# Minibinder replacements against Voetvirus Gp13

The target was Gp13 from Voetvirus, or possibly one domain of it.

Target sequence: MNYSSDFTYYLQDLSDADLADLYVQYIERRNTAWFSDIFWEANRRGLTLDELEGIHQQQFDPPCSLDS

Starting minibinder sequence: PSEETKMHIVGQFAMANRMTKDKEAKKIIKAVMKDPKKVSAEKVEKVFKLVAKELEPENAQNMLKAASLFKNMPEVAKKELLVDGVAIIKKAQ

Predicted complex (target, then binder):
Amino acid sequence: MNYSSDFTYYLQDLSDADLADLYVQYIERRNTAWFSDIFWEANRRGLTLDELEGIHQQQFDPPCSLDS
Amino acid sequence: PSEETKMHIVGQFAMANRMTKDKEAKKIIKAVMKDPKKVSAEKVEKVFKLVAKELEPENAQNMLKAASLFKNMPEVAKKELLVDGVAIIKKAQ
């Protein structure tokens, strides 16, 4: 099974923001085992890798909705 | 070819596509992403081997496992997996 049962279930329980944080952290470490699991979990959610990067970056960017 | 085998191969290729710094691997991946039917299986195997050189030993082993699993597939199945994998990776980017 490509998914580790423990790690796969751990990823499924994460918020989109926590998943995005793991994605960015593990791309920087070049961890292919965790990257593959994160890739398929994102695919199951219908999230792209670009969307994960965007979600991660939101915590560093100011909100655009200041005047609403 | 089992679903687990296909997911492993596609997952490792997606990682290579996203992170490789090797110029030759980048060229082959670009060609695969443009038209997977025109790229030889040997070039795809080469991508896994080139990217494995960029990785720590444990992660390199996972990448090389993908190369071995892909090599052992029937030729028709190799082409079908590449077409399917490219579509998945394009959707996931």
């Amino acid at each position: 099974m490509n998914y580790s049962s423990d790690f796969t279930y751990y990823l499924q329980d994460l918020s989109d923001a926590d998943l995005a944080d793991l994605y960015v952290q593990y791309i920087e470490r070049r961890n292919t085992a965790w990257f593959s699991d994160i890739f398929w979990e994102a695919n199951r959610r219908g999230l792209t890798l670009d969307e994960l990067e965007g979600i991660h970056q939101q915590q560093f960017d100011p909100p655009c909705s200041l005047d609403s | 070819p089992s679903e687990e085998t296909k997911m492993h191969i596609v997952g490792q290729f997606a990682m290579a596509n996203r992170m490789t710094k090797d110029k030759e691997a980048k060229k082959i991946i670009k060609a695969v992403m443009k038209d997977p039917k025109k790229v030889s299986a040997e070039k795809v195997e080469k991508v896994f081997k080139l990217v494995a050189k960029e990785l720590e030993p444990e992660n390199a082993q996972n990448m090389l496992k993908a190369a071995s699993l892909f090599k052992n597939m029937p030729e028709v199945a190799k082409k079908e997996l590449l077409v399917d994998g490219v579509a998945i990776i394009k959707k996931a980017q």

All structures here were predicted, and each outcome came from comparing modelled interfaces, not from measurement.

## The loop at binder position 55 and the first helix

The first step replaced binder Leu55 with Val, and computed binding stayed about level. From its loop, leucine had rested against target Thr32, whereas the shorter valine lay against target Arg30. Elsewhere, binder Met19 picked up target Ile27, and binder Asn59 lost its hydrogen bond to the backbone of target Thr32. These gains and losses may have offset one another. The starting design remained the incumbent, the best so far and the basis for the next replacement.

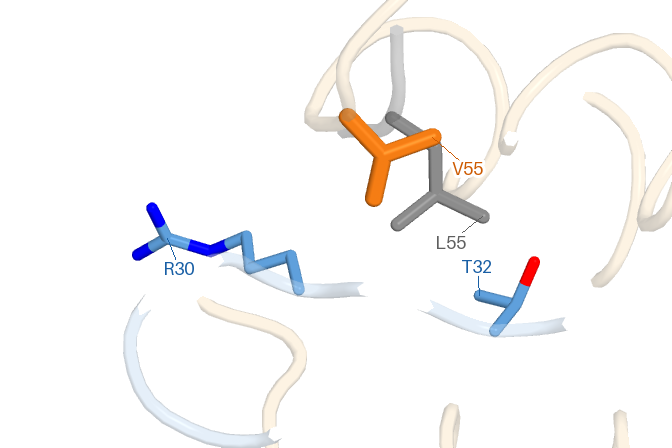
Binder Leu55 to Val beside target Arg30 and Thr32, with the old side chain in gray, the new one in orange and the target's residues in blue. Only one of the repeated predictions is pictured each time, with dashes for its possible hydrogen bonds; the discussion ignores those that don't recur across predictions.

Next, Met7 to Ile in the binder's first helix made no appreciable difference to predicted binding. Methionine had touched target Tyr3 and Trp40. Isoleucine gave up Tyr3 but kept both the packing and the backbone hydrogen bond with Trp40, while binder Asn62 gained a hydrogen bond to target Thr32. Either nonpolar side chain seemed adequate beside the tryptophan ring. Met7 stayed.

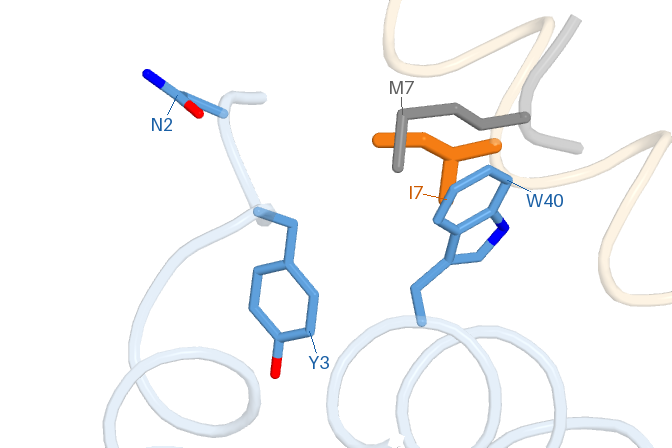
Binder Met7 to Ile, shown with target Asn2, Tyr3 and Trp40.

## The patch around target Thr32 and Phe35

Met15 to Tyr, further along the binder's first helix, was predicted to stabilize the complex. Methionine had lain against target Thr32 and Phe35, and tyrosine kept both while extending to Arg30. Around it, binder Gln12 gained a hydrogen bond to target Thr32, binder Arg18 met target Phe35, and binder Met19 moved from target Arg30 to Ile27. The broad ring may have covered this patch more fully than methionine did in the starting design. The Tyr15 design became the incumbent.

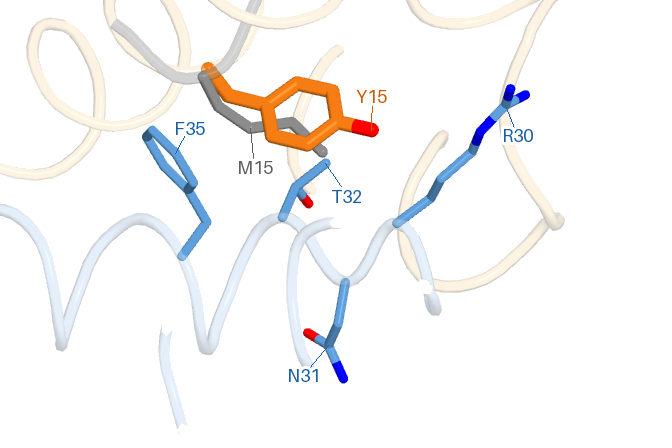
Binder Met15 to Tyr among target Arg30, Asn31, Thr32 and Phe35.

With binder Tyr15 to Arg, computed binding went down. The tyrosine had spanned target Arg30, Thr32 and Phe35, but the arginine variant could not be placed reliably on the target, leaving no new contacts to interpret. A positive charge next to target Arg30, on a partly nonpolar surface, was a plausible cause. Tyr15 was retained.

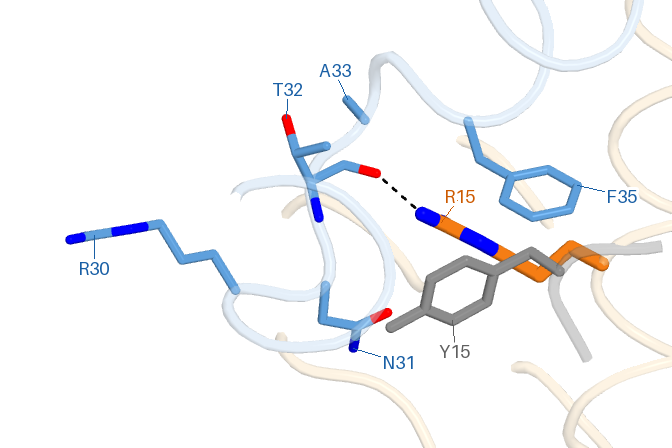
Binder Tyr15 to Arg, with target Arg30, Asn31, Thr32, Ala33 and Phe35.

The following step combined binder Gln12 to Asn with Tyr15 to Asp, and the pair was predicted to destabilize the complex severely. Gln12 had been hydrogen bonded to target Thr32, including its backbone, but again the variant's position on the target was uncertain. Asparagine has less reach than glutamine, and aspartate offers a charge with little nonpolar surface to set against target Phe35. Either could have been responsible, and both were dropped.

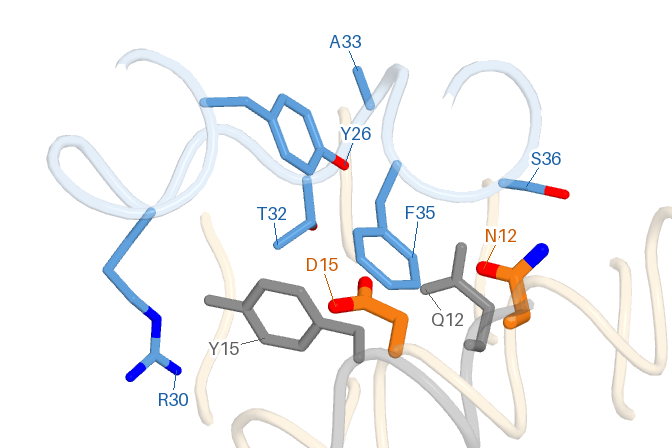
Binder Gln12 to Asn and Tyr15 to Asp, with target Tyr26, Arg30, Thr32, Ala33, Phe35 and Ser36.

A design carrying Ala14 to Gly and Tyr15 to Leu was predicted to bind more weakly. Binder Ala14 had sat against target Phe39, whereas glycine only grazed target Phe35. Leucine kept target Thr32 and Phe35 but not Arg30, which binder Met19 and Leu55 touched instead. The hydrogen bond that binder Gln12 had gained with Tyr15 also disappeared. Glycine removes a methyl group and tends to loosen a helix, while leucine covers less surface than tyrosine, so the loss could not be assigned to one of them. The incumbent stood.

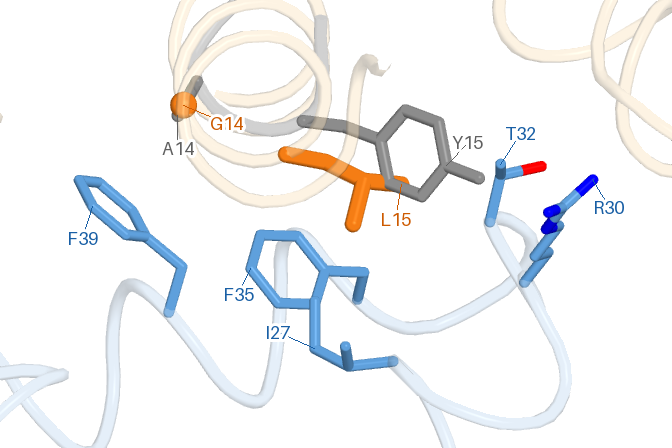
Binder Ala14 to Gly and Tyr15 to Leu, near target Ile27, Arg30, Thr32, Phe35 and Phe39.

## The binder's fifth helix

Binder Lys91 to Gln left computed binding essentially unchanged. Both side chains only brushed target Thr48, and the one loss elsewhere was the contact of binder Arg18 with target Phe35. The position probably lay too far out on the rim for its charge to matter. Lys91 was kept.

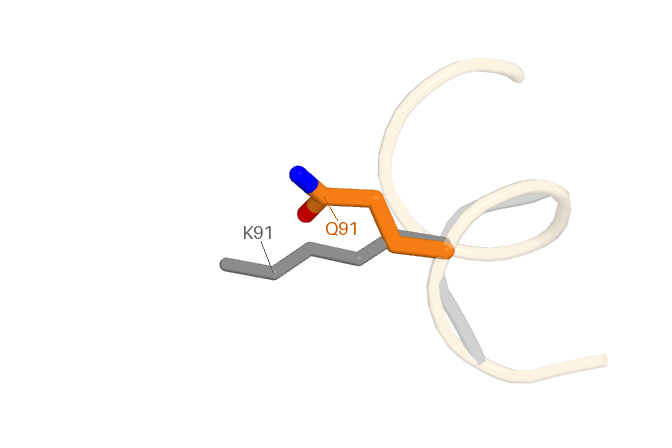
Binder Lys91 to Gln, with no target residue near enough to be drawn.

One position along, binder Ala92 to Met sent computed binding up. Alanine had touched target Phe39 and formed a backbone-to-backbone hydrogen bond with target Leu49. Methionine preserved both and also reached target Ala42 and Asn43. Its long, flexible side chain appeared to fill space along the target helix that a methyl group had left open, without disturbing the backbone pairing. Met92 joined Tyr15 in the new incumbent.

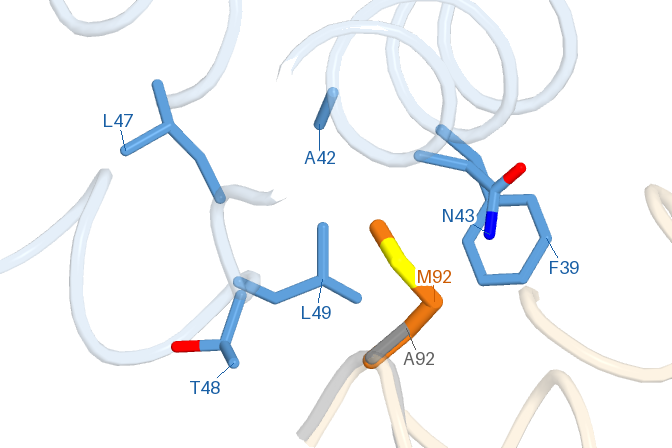
Binder Ala92 to Met, with target Phe39, Ala42, Asn43, Leu47, Thr48 and Leu49.

## The Arg30 to Thr32 loop and its neighboring target helices

Together, binder Tyr15 to Phe and Asn62 to Gly were predicted to stabilize the complex. Phenylalanine kept the tyrosine's contacts with target Arg30, Thr32 and Phe35 and added Ile27 and Asn31. In the binder's fourth helix, Asn62 had only skimmed target Thr32 and Ala33, whereas Gly62 made a backbone hydrogen bond to Thr32. Binder His8 and Gln12 gained hydrogen bonds to target Ser36, although Gln12 lost one to Thr32.

Removing a hydroxyl and a side chain may have let the binder settle closer to the target loop, but this step alone could not divide the credit. Both replacements were carried forward.

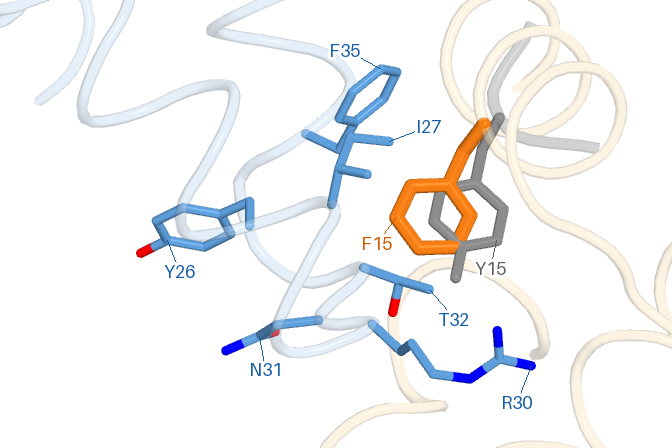
Binder Tyr15 to Phe, amid target Tyr26, Ile27, Arg30, Asn31, Thr32 and Phe35.

Computed binding fell when binder Gln12 was replaced with Lys. Glutamine had formed hydrogen bonds with the backbone of target Thr32 and with Ser36. Lysine still bonded to both residues and also leaned on Thr32, but the backbone hydrogen bonds linking binder positions 8 and 12 to target Ser36 were gone. Binder Phe15 also lost target Ile27 and Asn31. A neutral amide, able to both donate and accept hydrogen bonds, seemed to seat the helix better than a longer, charged side chain. Gln12 stayed.

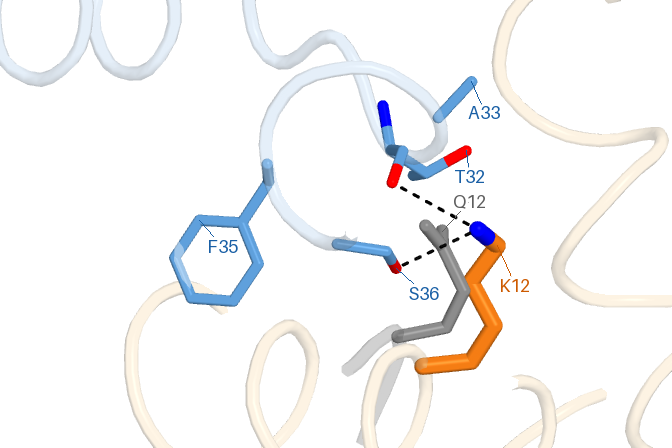
Binder Gln12 to Lys beside target Thr32, Ala33, Phe35 and Ser36.

Pairing binder Gln12 to Ile with Ile88 to Gln was predicted to destabilize the complex. Ile12 touched target Thr32 but made none of the glutamine's hydrogen bonds. In the fifth helix, Ile88 had nestled against target Phe39 and Trp40, while Gln88 kept Trp40, lost Phe39 and hydrogen bonded to target Asn43. The step put a nonpolar group at a polar site and a polar group beside aromatic rings, and either mismatch could have accounted for the result. Neither replacement was kept.

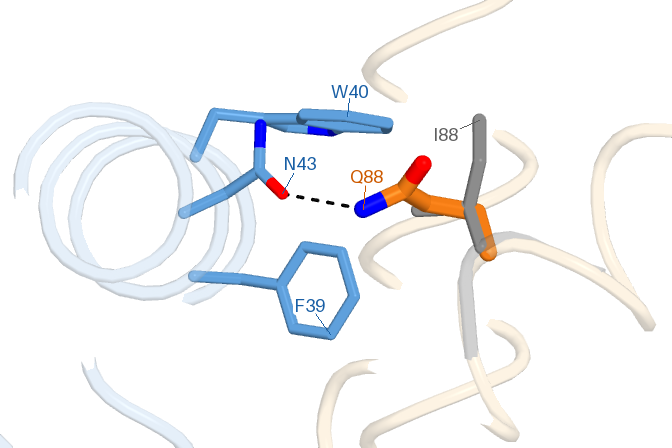
Binder Ile88 to Gln, with target Phe39, Trp40 and Asn43.

Binder Phe15 to Tyr, made on its own, gave a design predicted to bind more weakly. Tyrosine held target Arg30, Thr32 and Phe35 but lost Ile27 and Asn31. Binder Gln12 gained contact with target Thr32, while the hydrogen bonds from binder His8 to target Ser36 and from binder Asn59 to the backbone of target Arg29 were lost. With Gly62 and Met92 in place, the hydroxyl was therefore unfavorable in the model, perhaps because it kept the ring from seating closely. Phe15 remained.

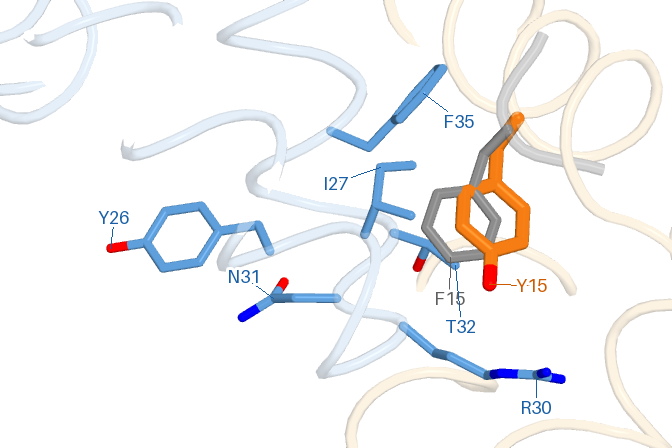
Binder Phe15 to Tyr, shown against target Tyr26, Ile27, Arg30, Asn31, Thr32 and Phe35.

When Phe15 to Tyr was combined with Arg18 to Ala in the binder, computed binding dropped sharply. Arg18 had formed salt bridges with target Asp50 and Glu53, hydrogen bonded to Tyr23, and lain along Ile27 and Leu49. Alanine lost all of these and touched only target Phe35. Tyr15 kept just target Thr32 and Phe35, and the hydrogen bonds from binder His8 and Gln12 to target Ser36 vanished. Since tyrosine alone had cost less, the further loss pointed to Arg18, whose charged tip and long stem suited an acidic site with a nonpolar edge. The incumbent was unchanged.

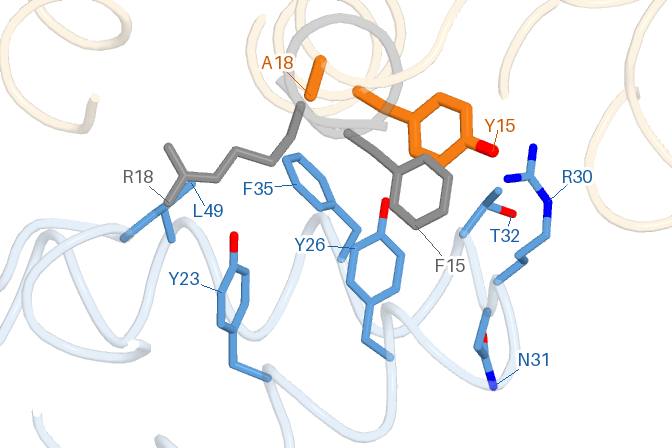
Binder Phe15 to Tyr and Arg18 to Ala, with target Tyr23, Tyr26, Arg30, Asn31, Thr32, Phe35 and Leu49.

Phe15 to Met produced a binder predicted to bind more tightly. Methionine touched the same target residues as phenylalanine: Ile27, Arg30, Asn31, Thr32 and Phe35. Nearby, binder Met19 shifted from target Arg30 to Ile27, and binder Glu54 came to rest against Arg30.

Methionine had ranked below tyrosine in the starting design, where it reached only target Thr32 and Phe35. The preference at this position thus seemed to depend on the rest of the binder, with Gly62 or Met92 perhaps allowing the flexible chain a closer fit. The Met15 design became the incumbent.

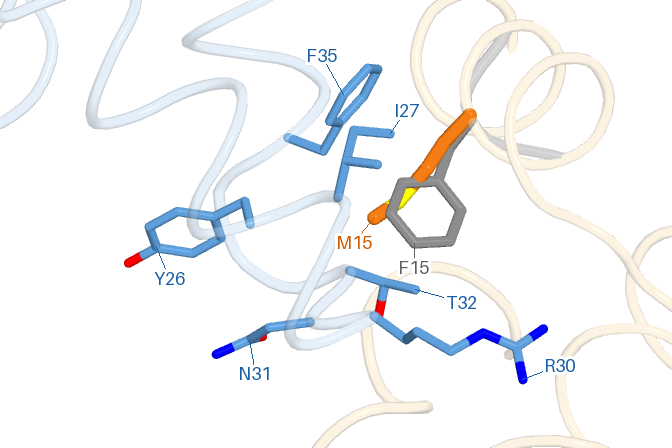
Binder Phe15 to Met, surrounded by target Tyr26, Ile27, Arg30, Asn31, Thr32 and Phe35.

## The binder's third and fourth helices

Met63 to Leu, in the binder's fourth helix, was predicted to destabilize the complex greatly. Both side chains touched target Thr32, so the local contact did not explain the result. The visible change was in the first helix: binder Met15 lost target Arg30, Asn31 and Thr32 and met Tyr23, while binder Met19 gained target Phe35. The branched leucine may have altered how the binder's helices packed, shifting Met15 off the target loop. Met63 was retained.

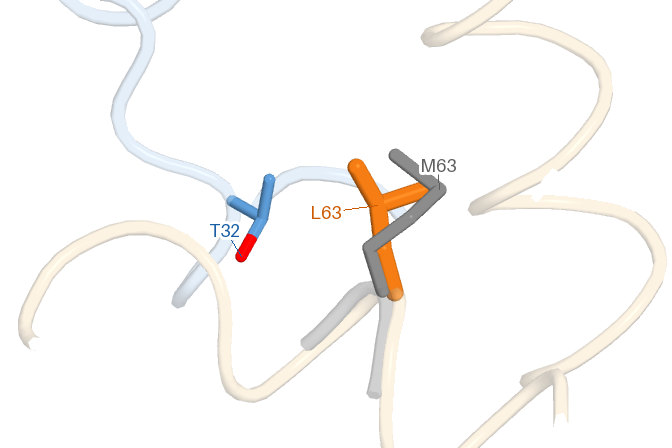
Binder Met63 to Leu next to target Thr32.

Replacing Glu54 with Tyr in the binder's third helix lowered computed binding. Glutamate had lain against target Arg30 and formed a salt bridge with it, whereas tyrosine found no consistent partner on the target. Binder Lys21 also lost its packing against Arg30, and binder Met19 moved from target Ile27 to Arg30. The negative charge probably helped hold the target's arginine, especially with the like-charged binder Lys21 close by. Glu54 stayed.

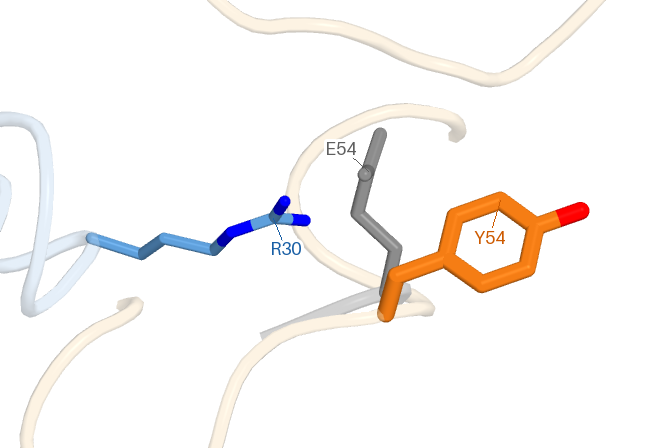
Binder Glu54 to Tyr next to target Arg30.

## The resulting design and what Gp13 wants

The best design overall was the incumbent established by Phe15 to Met. Its interface was modelled with confidence, and it was predicted to bind far more tightly than the start. With position 15 back at methionine, it differed from the start only by Asn62 to Gly and Ala92 to Met.

Final sequence: PSEETKMHIVGQFAMANRMTKDKEAKKIIKAVMKDPKKVSAEKVEKVFKLVAKELEPENAQGMLKAASLFKNMPEVAKKELLVDGVAIIKKMQ

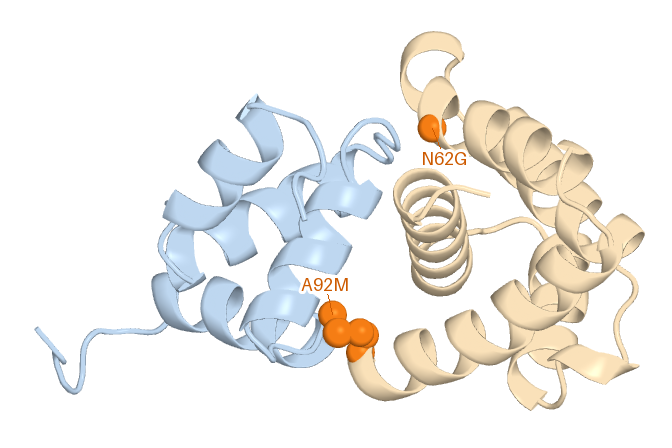
The whole final complex, with the target in pale blue, the binder in pale orange and the side chains that differ from the start as orange spheres.

On the face around target Phe39 and Trp40, the predictions favored nonpolar side chains. Binder Met7, Val10, Ala14 and Ile88 covered these rings, and the longer Met92 extended the contact to target Ala42 and Asn43. Isoleucine was tolerated at binder position 7, as were Val55 and Gln91 elsewhere.

At the patch spanning target Ile27 to Phe35, they favored a sizeable, uncharged residue at binder position 15. In the later designs methionine led phenylalanine, which led tyrosine, although that order depended on context. Beside target Thr32 they favored the unbranched binder Met63. Gly62 supplied a backbone hydrogen bond there, but was never introduced alone.

The favored polar residues each had matching partners: binder Arg18 with target Tyr23, Asp50 and Glu53, binder Gln12 with target Thr32 and Ser36, and binder Glu54 with target Arg30. The predictions argued against a charge at binder position 15, lysine at 12, leucine at 63, and removal of the salt bridges at 18 or 54. Gly14, Leu15, Gln88, Asn12 and Ile12 appeared only in pairs that lowered computed binding, so their individual effects remained unresolved.